Student: The target is a VOC domain-containing protein from Rhodobacterales, perhaps only one domain of it: MSDETWAGTPTATTLFCEDLPATVDFYRRFLGQAPIFEDDSSCVFRIGETMINLLHVQAVPELIDPAPMAAPGVRAVYTIGVEDVDAACARLEGQGIALLNGPMDRPWSIRTASVQDPSGHVWELAR
The starting design is a 65-residue minibinder: RFSRRIKNENFSYEELFNEAAKLVKEVYGDKDGPASINQMVLFLGQQSSEELIAIIKELDELADQ

Backbone model:
């Protein structure tokens, strides 16, 4: 449609995973799809034109040297627009995924809910 | 060899991606660490079917060396 900036949409988001097997299992259930790639150190899911890349923490230093890995804790929230937040929450609960917060109303008739994966990354579902 | 079959068969994007990823691990898996392999896989994920076909042909040649 439009190429108004020097950069487009991020090609992939790499999430550092302390417990890769548990985190892969979460994303299979969270996304409702199989990964496009999986090995002992990583797992890649495609969502639309971007990818969620799950990378075991042991491989991270090679990737980000000379920057250090951050201390534990939440440093980012990733937002997925959904058509029906309450329906999405019900589906995720049925898959054994507990909500971190919500569903709740925010200003301007925005509705949100959040979940957290086993490696600590937070996703927000929003409408 | 998969690359020889491409001329005579239609393959889905998924089939092309899977073969390219398999070849990346075959060619580079013992030479490069997990982060490098991971980066190569992300690169494959941004390629079109035609680009994947070209990559597969190149990787097949490297695997024969």
């Amino acid at each position: 449609m439009s190429d108004e900036t020097w950069a487009g949409t991020p090609t992939a988001t790499t999430l550092f995973c302390e417990d890769l097997p548990a985190t892969v299992d979460f994303y299979r259930r969270f996304l409702g799809q199989a990964p496009i790639f999986e090995d002992d150190s990583s797992c890649v899911f495609r969502i639309g034109e971007t990818m969620i890349n799950l990378l075991h923490v042991q491989a991270v230093p090679e990737l980000i040297d000379p920057a250090p890995m951050a201390a534990p804790g939440v440093r980012a929230v990733y937002t997925i627009g959904v058509e029906d937040v309450d329906a999405a929450c019900a589906r995720l609960e049925g898959q054994g995924i507990a909500l971190l917060n919500g569903p709740m109303d925010r200003p301007w008739s925005i509705r949100t809910a959040s979940v957290q994966d086993p490696s600590g990354h937070v996703w927000e579902l929003a409408r | 060899r998969f690359s020889r079959r491409i001329k005579n068969e239609n393959f889905s994007y998924e089939e092309l991606f899977n073969e390219a990823a398999k070849l990346v691990k075959e060619v580079y898996g013992d030479k490069d660490g997990p982060a490098s392999i991971n980066q190569m896989v992300l690169f494959l994920g941004q390629q079109s079917s035609e680009e994947l076909i070209a990559i597969i042909k190149e990787l097949d040649e490297l695997a024969d060396q």
How does it sit on the target?

Tutor: Two of its helices do the work. On helix 2, Phe17, Ala21 and Lys25 lie against target Phe37; Phe17 also meets target Ile36, and Lys25 forms a salt bridge with target Asp39. On helix 3, Val41 joins the group around Phe37, while Leu42 sits among target Ala12, Val44, Met51 and Asn53. Asn38 hydrogen-bonds to target Ser42 and Asn53. Nearby, Pro34 meets target Ser41, Ala35 meets Glu62, Gln39 meets Leu63 and Gln46 meets Thr11, and the backbone of Gly45 hydrogen-bonds to target Arg46. These structures and the verdicts on binding are all computed; no laboratory measurement supports them.

Student: The first candidate changes phenylalanine 17 to tyrosine and glutamine 46 to arginine. What happens?

Tutor: Phe17 touches target Ile36 and Phe37, and Gln46 touches Thr11. The pair is predicted to be damaging. Tyr17 keeps both contacts, but Arg46 of the binder has only faint contact with target Thr11 and Met51, and Leu42 loses Ala12. The larger, charged arginine probably fits less well than glutamine, though the edits aren't separated. The start remains the best design so far.

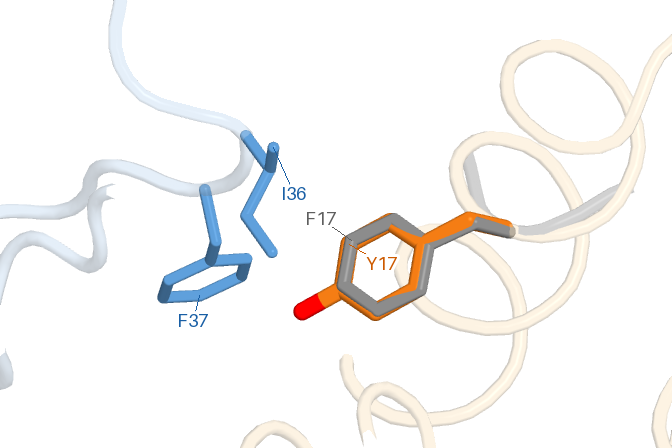
Phenylalanine 17 to tyrosine, with the old side chain in gray, the new one in orange and target Ile36 and Phe37 in blue. Only one of the repeated predictions is pictured each time, with dashes for its possible hydrogen bonds; the text goes by what most predictions agree on, which may be fewer bonds.

Student: Next, proline 34 to lysine, again with glutamine 46 to arginine?

Tutor: Pro34 rests on target Ser41, and Gln46 on Thr11. Predicted binding is weaker, so neither edit is kept. Yet both new side chains hold the old contacts, and Ala35 even gains target Leu63. Asn38 does lose its packing against Ser42, but the contacts explain little of this result.

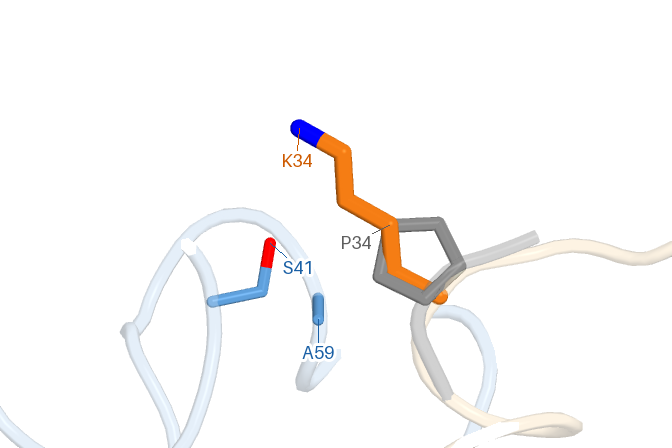
Proline 34 to lysine, with target Ser41 and Ala59.

Student: Then alanine 21 to proline, with leucine 42 to isoleucine?

Tutor: Ala21 sits within helix 2 against target Phe37; Leu42 fills the patch of Ala12, Val44, Met51 and Asn53. The candidate is far less likely to bind, by the model, and the start stands. The model can't place it reliably, so there are no new contacts to read. Proline fits poorly inside a helix, which may be much of the trouble.

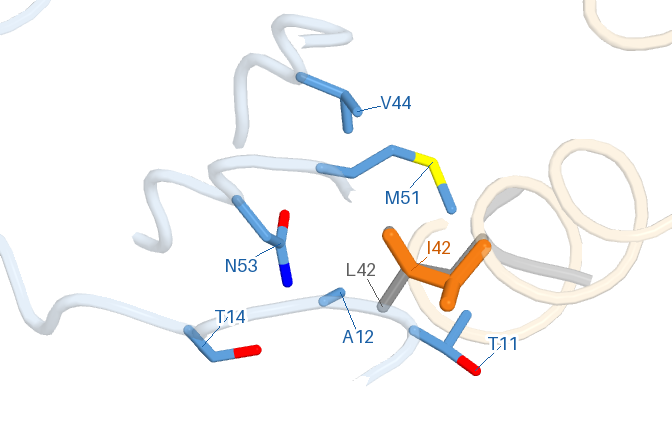
Leucine 42 to isoleucine, with target Thr11, Ala12, Thr14, Val44, Met51 and Asn53.

Student: What about valine 41 to asparagine and glutamine 46 to serine?

Tutor: Val41 lies against target Phe37, and Gln46 against Thr11. Together the edits are predicted to be severely damaging, and they are dropped. Again there is no trustworthy placement. A plausible reason is that asparagine puts a polar group where valine offered a greasy surface to an aromatic ring; serine is also shorter than glutamine.

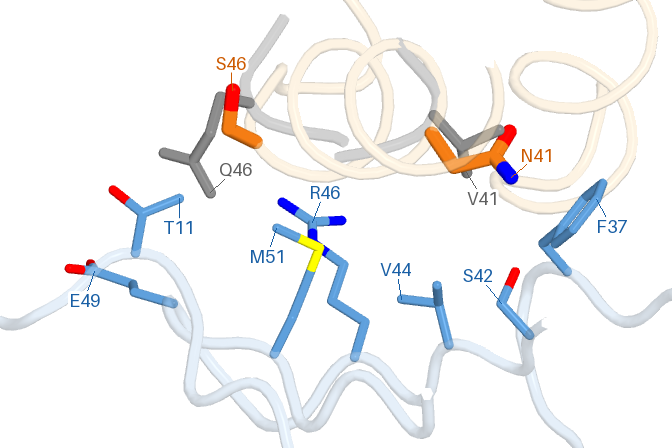
Valine 41 to asparagine and glutamine 46 to serine, with target Thr11, Phe37, Ser42, Val44, Arg46, Glu49 and Met51.

Student: Now lysine 25 to glutamate, with valine 41 to threonine. Lys25 touches Phe37 and pairs with Asp39, doesn't it?

Tutor: Yes, and Val41 touches Phe37 too. This candidate is predicted to destabilize the complex, so the start is still the best. Both new residues keep their contact with target Phe37, but Glu25 now holds a negative charge close to negative Asp39. Swapping attraction for repulsion is the likeliest cause, though threonine's added polarity may contribute.

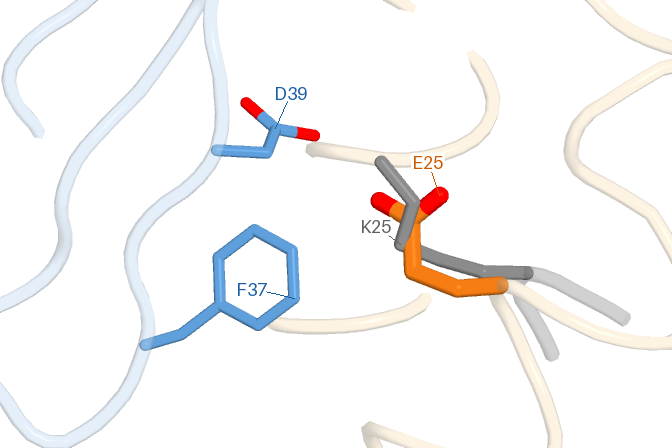
Lysine 25 to glutamate, with target Phe37 and Asp39.

Student: Alanine 35 to glycine, and asparagine 38 to phenylalanine?

Tutor: Ala35 sits against target Glu62. Asn38 hydrogen-bonds to Ser42 and Asn53 and also packs against Ser42 and Leu55. The model expects a large loss of binding, and the start is retained. The new interface can't be read with any confidence. Phenylalanine's side chain can't replace asparagine's hydrogen bonds, which probably matters here.

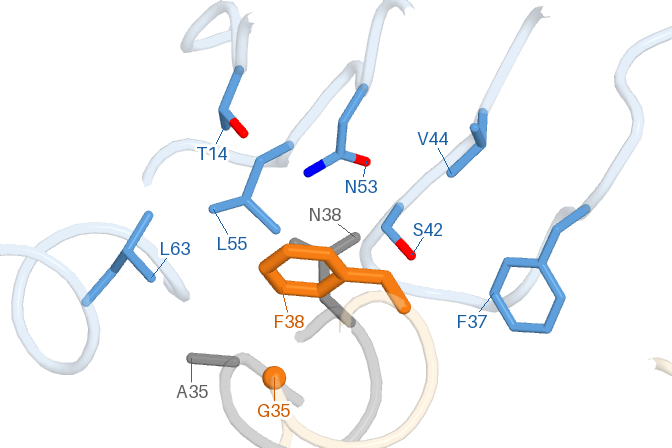
Asparagine 38 to phenylalanine and alanine 35 to glycine, with target Thr14, Phe37, Ser42, Val44, Asn53, Leu55 and Leu63.

Student: Tyrosine 13 to alanine, with asparagine 18 to arginine?

Tutor: Both sit at the margin of helix 2's contact: Tyr13 grazes target Arg46, and Asn18 grazes Ile36. The pair is predicted to be tolerated, with binding about unchanged, so the best design so far stays as it was. Ala13 has no lasting contact, and Arg18 only brushes target Pro35 and Ile36. Little was at stake at either position, which fits the flat result.

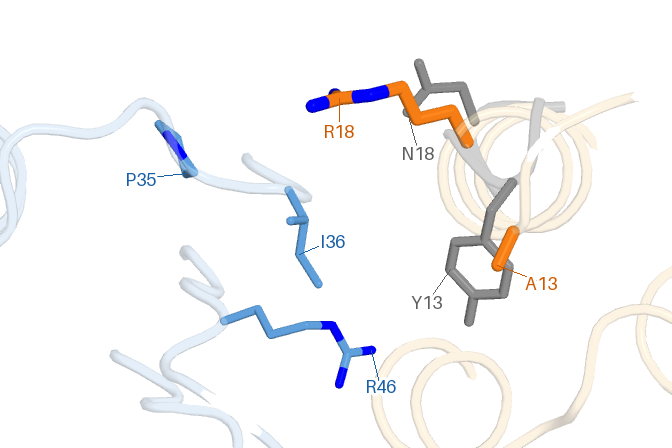
Asparagine 18 to arginine and tyrosine 13 to alanine, with target Pro35, Ile36 and Arg46.

Student: Phenylalanine 17 to methionine, with valine 41 to leucine? Both stay hydrophobic.

Tutor: They do, and both old residues touch target Phe37, with Phe17 reaching Ile36 as well. Even so, predicted binding is far weaker, and the start is kept. No dependable pose comes out. Perhaps hydrophobicity isn't enough: methionine lacks phenylalanine's aromatic ring, and leucine is larger than valine.

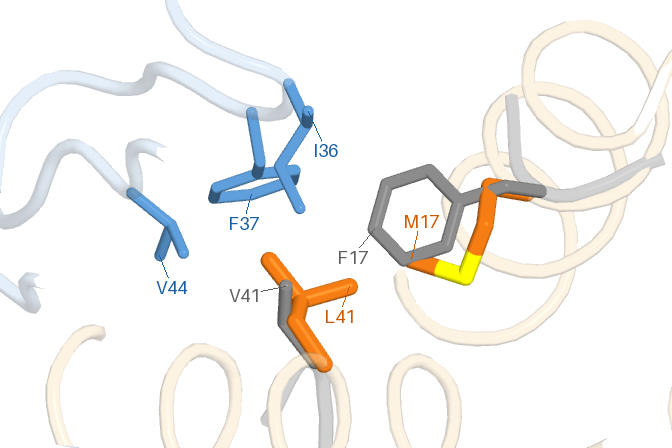
Phenylalanine 17 to methionine and valine 41 to leucine, laid onto the earlier design's pose, with target Ile36, Phe37 and Val44.

Student: Tyrosine 13 to arginine and glycine 45 to alanine come next. What did those two touch?

Tutor: Tyr13 grazes target Arg46, and Gly45 hydrogen-bonds to that same residue through its backbone. The pair is predicted to be advantageous, so Arg13 and Ala45 are carried forward in a new best design. Ala45 keeps the backbone bond and adds contact with target Met51, while Pro34 and Ala35 both gain Ala59. Arg13 places like charge near target Arg46, which is no obvious benefit. Alanine's small extra bulk is the more natural explanation, but the pair was never split.

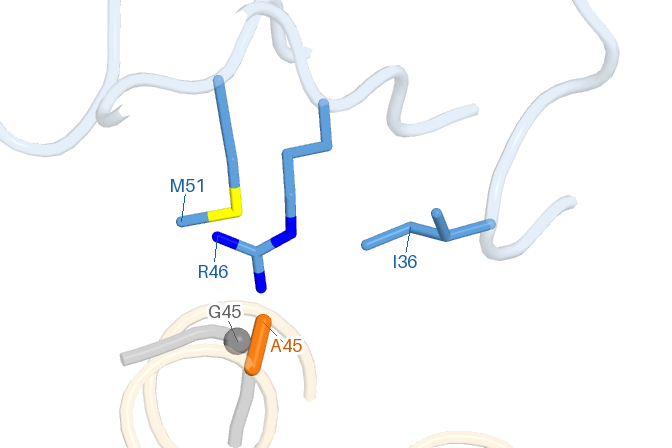
Glycine 45 to alanine, with target Ile36, Arg46 and Met51.

Student: On that design, alanine 35 to phenylalanine with asparagine 38 to glutamine?

Tutor: Ala35 now touches target Ala59 and Glu62; Asn38 still bonds to Ser42 and Asn53 and packs against Ser42 and Leu55. The candidate is much less likely to bind, by the model, and the Arg13, Ala45 design stands. Its contacts can't be trusted. Phenylalanine is much bulkier than alanine, and glutamine is longer than asparagine despite sharing its amide, so size may be the problem at either position.

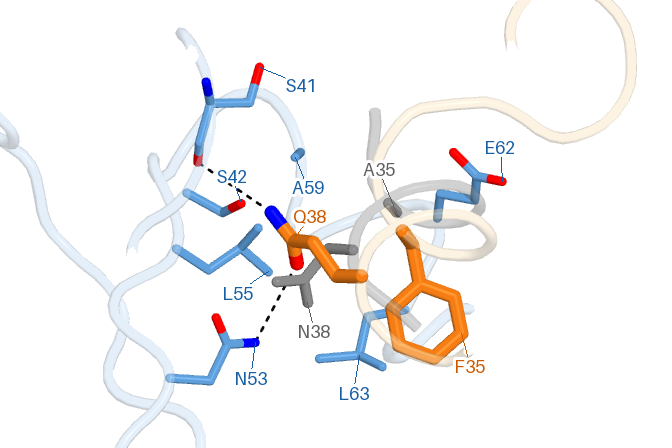
Asparagine 38 to glutamine and alanine 35 to phenylalanine, with target Ser41, Ser42, Asn53, Leu55, Ala59, Glu62 and Leu63.

Student: Aspartate 32 to lysine, with serine 36 to threonine?

Tutor: Asp32 is in a loop and has no lasting target contact; Ser36, on helix 3, only grazes target Glu62. Predicted binding is stronger, and Lys32 and Thr36 join the best design so far. Lys32 still touches nothing steadily. Thr36 hydrogen-bonds to Glu62, through its backbone among others, while Pro34 loses Ser41. The new bonds are a reasonable explanation, but lysine's share is unknown.

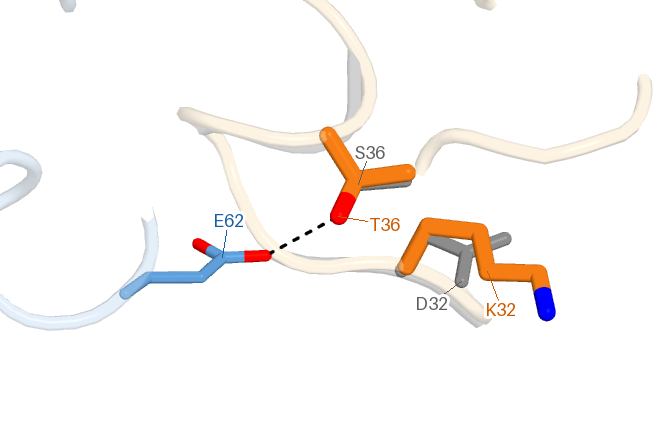
Serine 36 to threonine and aspartate 32 to lysine, with target Glu62.

Student: With all four edits in place, glycine 33 to threonine and alanine 35 to tyrosine?

Tutor: Gly33 only skims target Glu62. Ala35 by now packs against Ala59, Glu62 and Leu63, and its backbone bonds to Glu62. The pair is predicted to be strongly damaging and is left out. Thr33 does gain a hydrogen bond to Glu62, but Thr36 loses its own bonds there, and Tyr35 keeps only Glu62 and Leu63. Tyrosine's bulk probably disturbs this close fit.

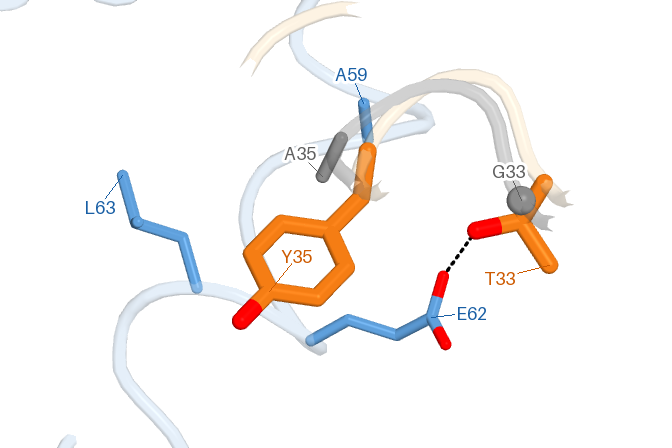
Alanine 35 to tyrosine and glycine 33 to threonine, with target Ala59, Glu62 and Leu63.

Student: Alanine 35 to histidine, with isoleucine 37 to glutamate?

Tutor: Ala35 has the contacts just described, and Ile37 merely comes near target Asp39. The model predicts a steep drop in binding, so the best design so far is unchanged. His35 touches Leu55, Ala59 and Glu62, and its side chain hydrogen-bonds to the backbone of Ala59. Glu37 reaches Phe37 but brings negative charge near Asp39, and Phe17, Ala21 and Lys25 all lose Phe37. Charge repulsion is a likely contributor, alongside histidine's size.

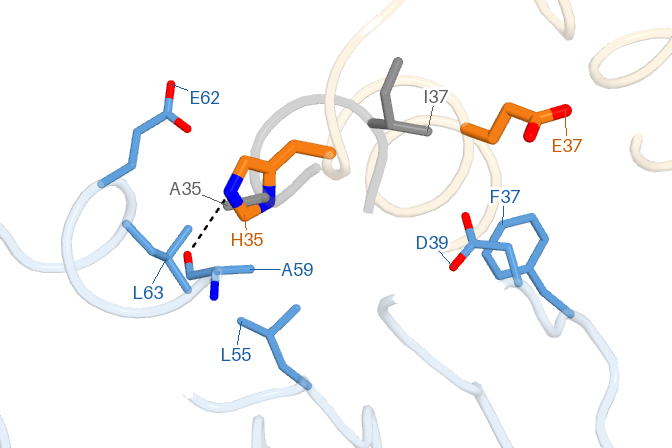
Alanine 35 to histidine and isoleucine 37 to glutamate, with target Phe37, Asp39, Leu55, Ala59, Glu62 and Leu63.

Student: Arginine 13 to alanine and alanine 45 to tyrosine. That revisits two edits already carried forward.

Tutor: It does. Arg13 sits near like-charged target Arg46, while Ala45 touches Met51 and bonds to Arg46 through its backbone. The change is predicted to be damaging, so both earlier residues stay. Ala13 has no steady contact, yet Tyr45 touches Ile36, Arg46 and Met51 and hydrogen-bonds to Arg46. On contacts alone that looks richer, so they don't explain the loss.

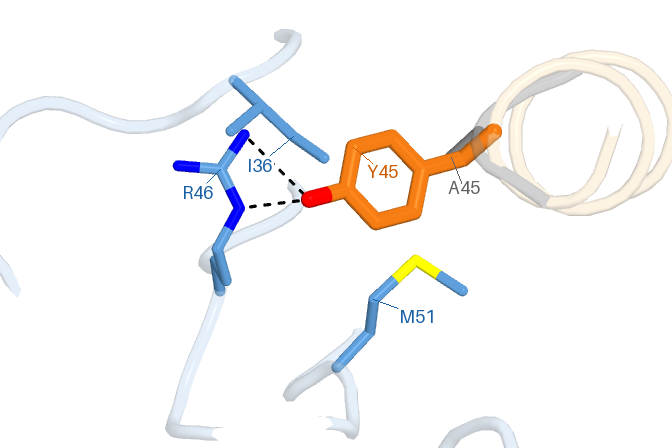
Alanine 45 to tyrosine, with target Ile36, Arg46 and Met51.

Student: Lysine 25 to leucine, with proline 34 to leucine?

Tutor: Lys25 packs against target Phe37 and pairs with Asp39; Pro34 now rests on Ala59. Together the edits are predicted to weaken binding and are not kept. Leu25 holds Phe37 but, being uncharged, can't form the salt bridge. Leu34 trades Ala59 for Ser41 and Gln58 and gains a backbone hydrogen bond to Glu62. The lost charge pair is the likelier cause.

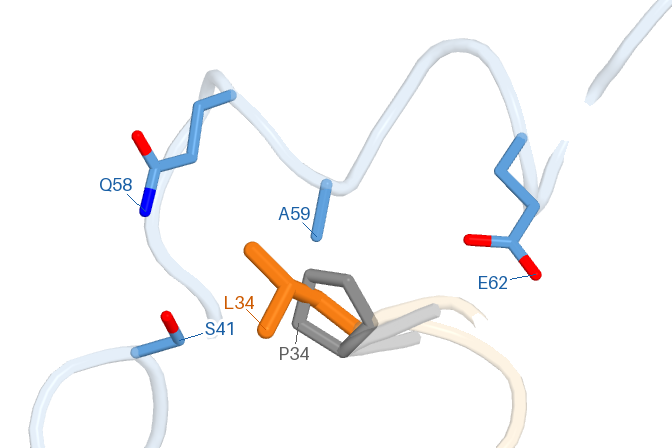
Proline 34 to leucine, with target Ser41, Gln58, Ala59 and Glu62.

Student: Glutamine 39 to valine, and leucine 42 to isoleucine once more?

Tutor: Gln39 packs against target Leu63, and Leu42 against Val44, Met51 and Asn53. This candidate is less likely to bind, by the model, so Gln39 and Leu42 remain. Val39 has only slight contact with Leu63, as its shorter side chain might suggest. Ile42 keeps Asn53 and regains Ala12 but misses Val44 and Met51. Gln46 gains a hydrogen bond to Thr11, evidently not enough to compensate.

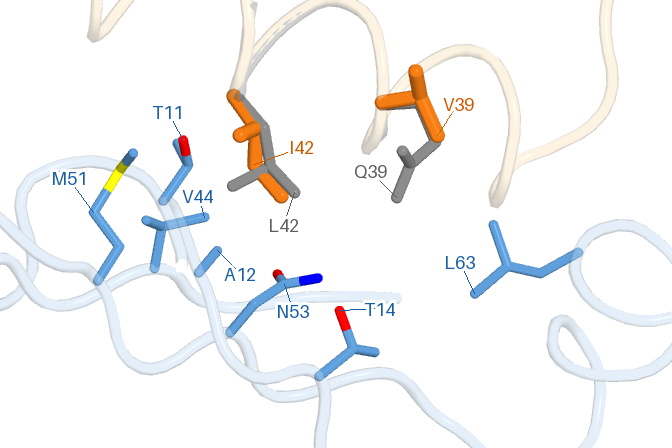
Leucine 42 to isoleucine and glutamine 39 to valine, with target Thr11, Ala12, Thr14, Val44, Met51, Asn53 and Leu63.

Student: Phenylalanine 17 to methionine again, this time with isoleucine 37 to leucine?

Tutor: Phe17 touches target Ile36 and Phe37, and Ile37 only comes near Asp39. The pair is predicted to destabilize the complex, and the best design so far holds. Met17 keeps Ile36 but loses Phe37, and Leu37 has no steady contact. Losing the aromatic ring that faced Phe37 is the probable reason.

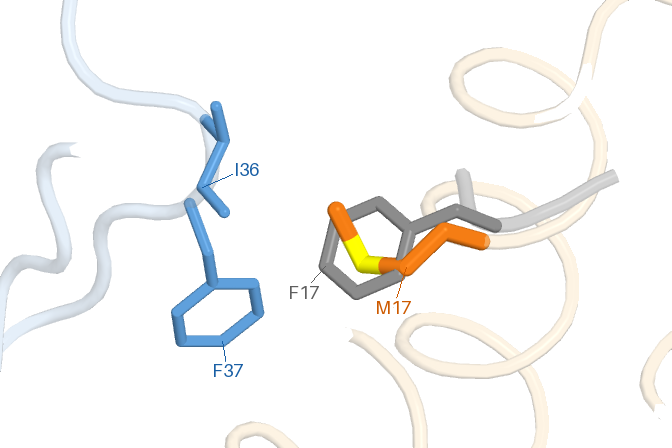
Phenylalanine 17 to methionine, with target Ile36 and Phe37.

Student: Arginine 13 to glutamate would put opposite charge near target Arg46. It comes with alanine 35 to leucine.

Tutor: Ala35 still packs against target Ala59, Glu62 and Leu63 and bonds to Glu62 through its backbone. The verdict is weaker predicted binding, and neither edit is adopted. Glu13 makes no steady contact, so the hoped-for attraction doesn't appear. Leu35 touches Leu55, Glu62 and Leu63, but Pro34 and residue 35 both lose Ala59, Phe17 loses Phe37, and Thr36 loses its backbone bond. Leucine's extra bulk may be to blame.

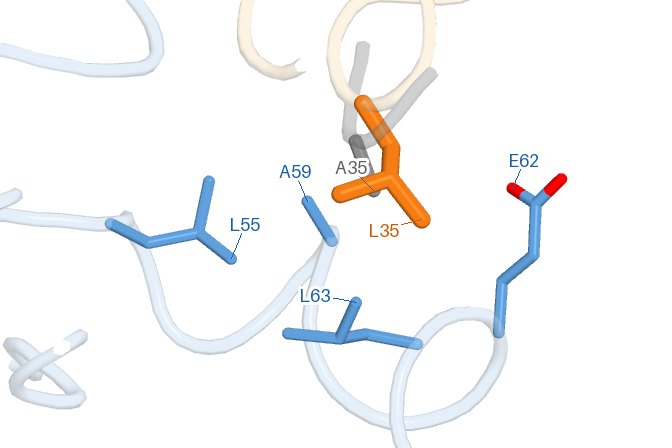
Alanine 35 to leucine, with target Leu55, Ala59, Glu62 and Leu63.

Student: Finally, arginine 4 to glutamate and glutamate 58 to valine?

Tutor: Arg4, on helix 1, and Glu58, on helix 4, have no steady contact with the target. The pair is predicted to be tolerated, with essentially no change, so it isn't carried forward. The new residues don't touch the target either, which fits the result.

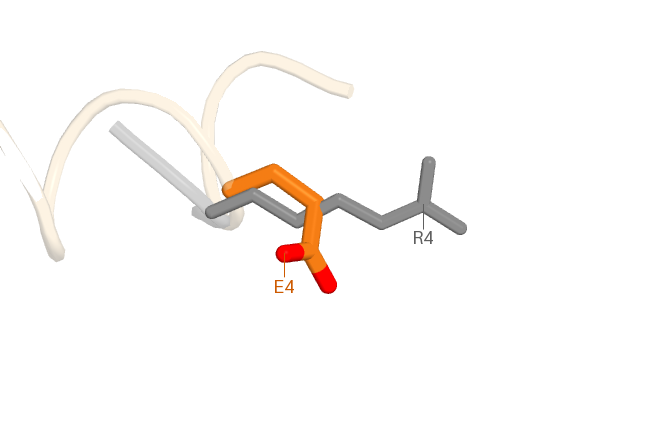
Arginine 4 to glutamate, with no target residue close enough to be drawn.

Student: So which design comes out on top?

Tutor: The one carrying tyrosine 13 to arginine, glycine 45 to alanine, aspartate 32 to lysine and serine 36 to threonine. By the model, it is far more likely to bind than the start. Its sequence: RFSRRIKNENFSREELFNEAAKLVKEVYGDKKGPATINQMVLFLAQQSSEELIAIIKELDELADQ

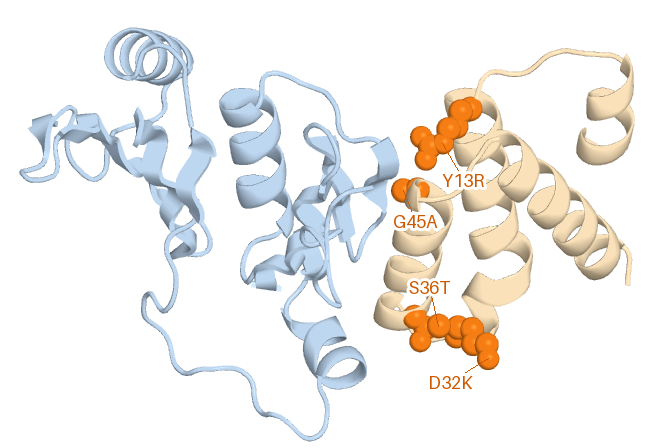
The whole final complex, with the target in pale blue, the binder in pale orange and the side chains that differ from the start as orange spheres.

Student: What does this target want from a binder?

Tutor: The predictions favor a hydrophobic patch around target Phe37 and Ile36: an aromatic phenylalanine at 17, small alanine at 21 and compact, nonpolar valine at 41. Beside it, position 25 calls for a positive side chain to pair with Asp39; glutamate and leucine there both appear in weaker candidates. Avoid adding negative charge near Asp39, as glutamate at 37 does.

On helix 3, leucine suits 42, asparagine suits 38 with its hydrogen bonds to Ser42 and Asn53, and glutamine suits 39 and 46. Position 35 seems to want alanine exactly: glycine, phenylalanine, tyrosine, histidine and leucine all appear in losing pairs. Alanine at 45 and threonine at 36 come with the gains, near Met51 and Glu62, while tyrosine at 45 comes with a loss. Proline at 34 is also best kept.

Every candidate changes two residues at once, so each of these preferences is a lead, not a proven single effect. And more contacts don't guarantee a better prediction, as tyrosine 45 shows.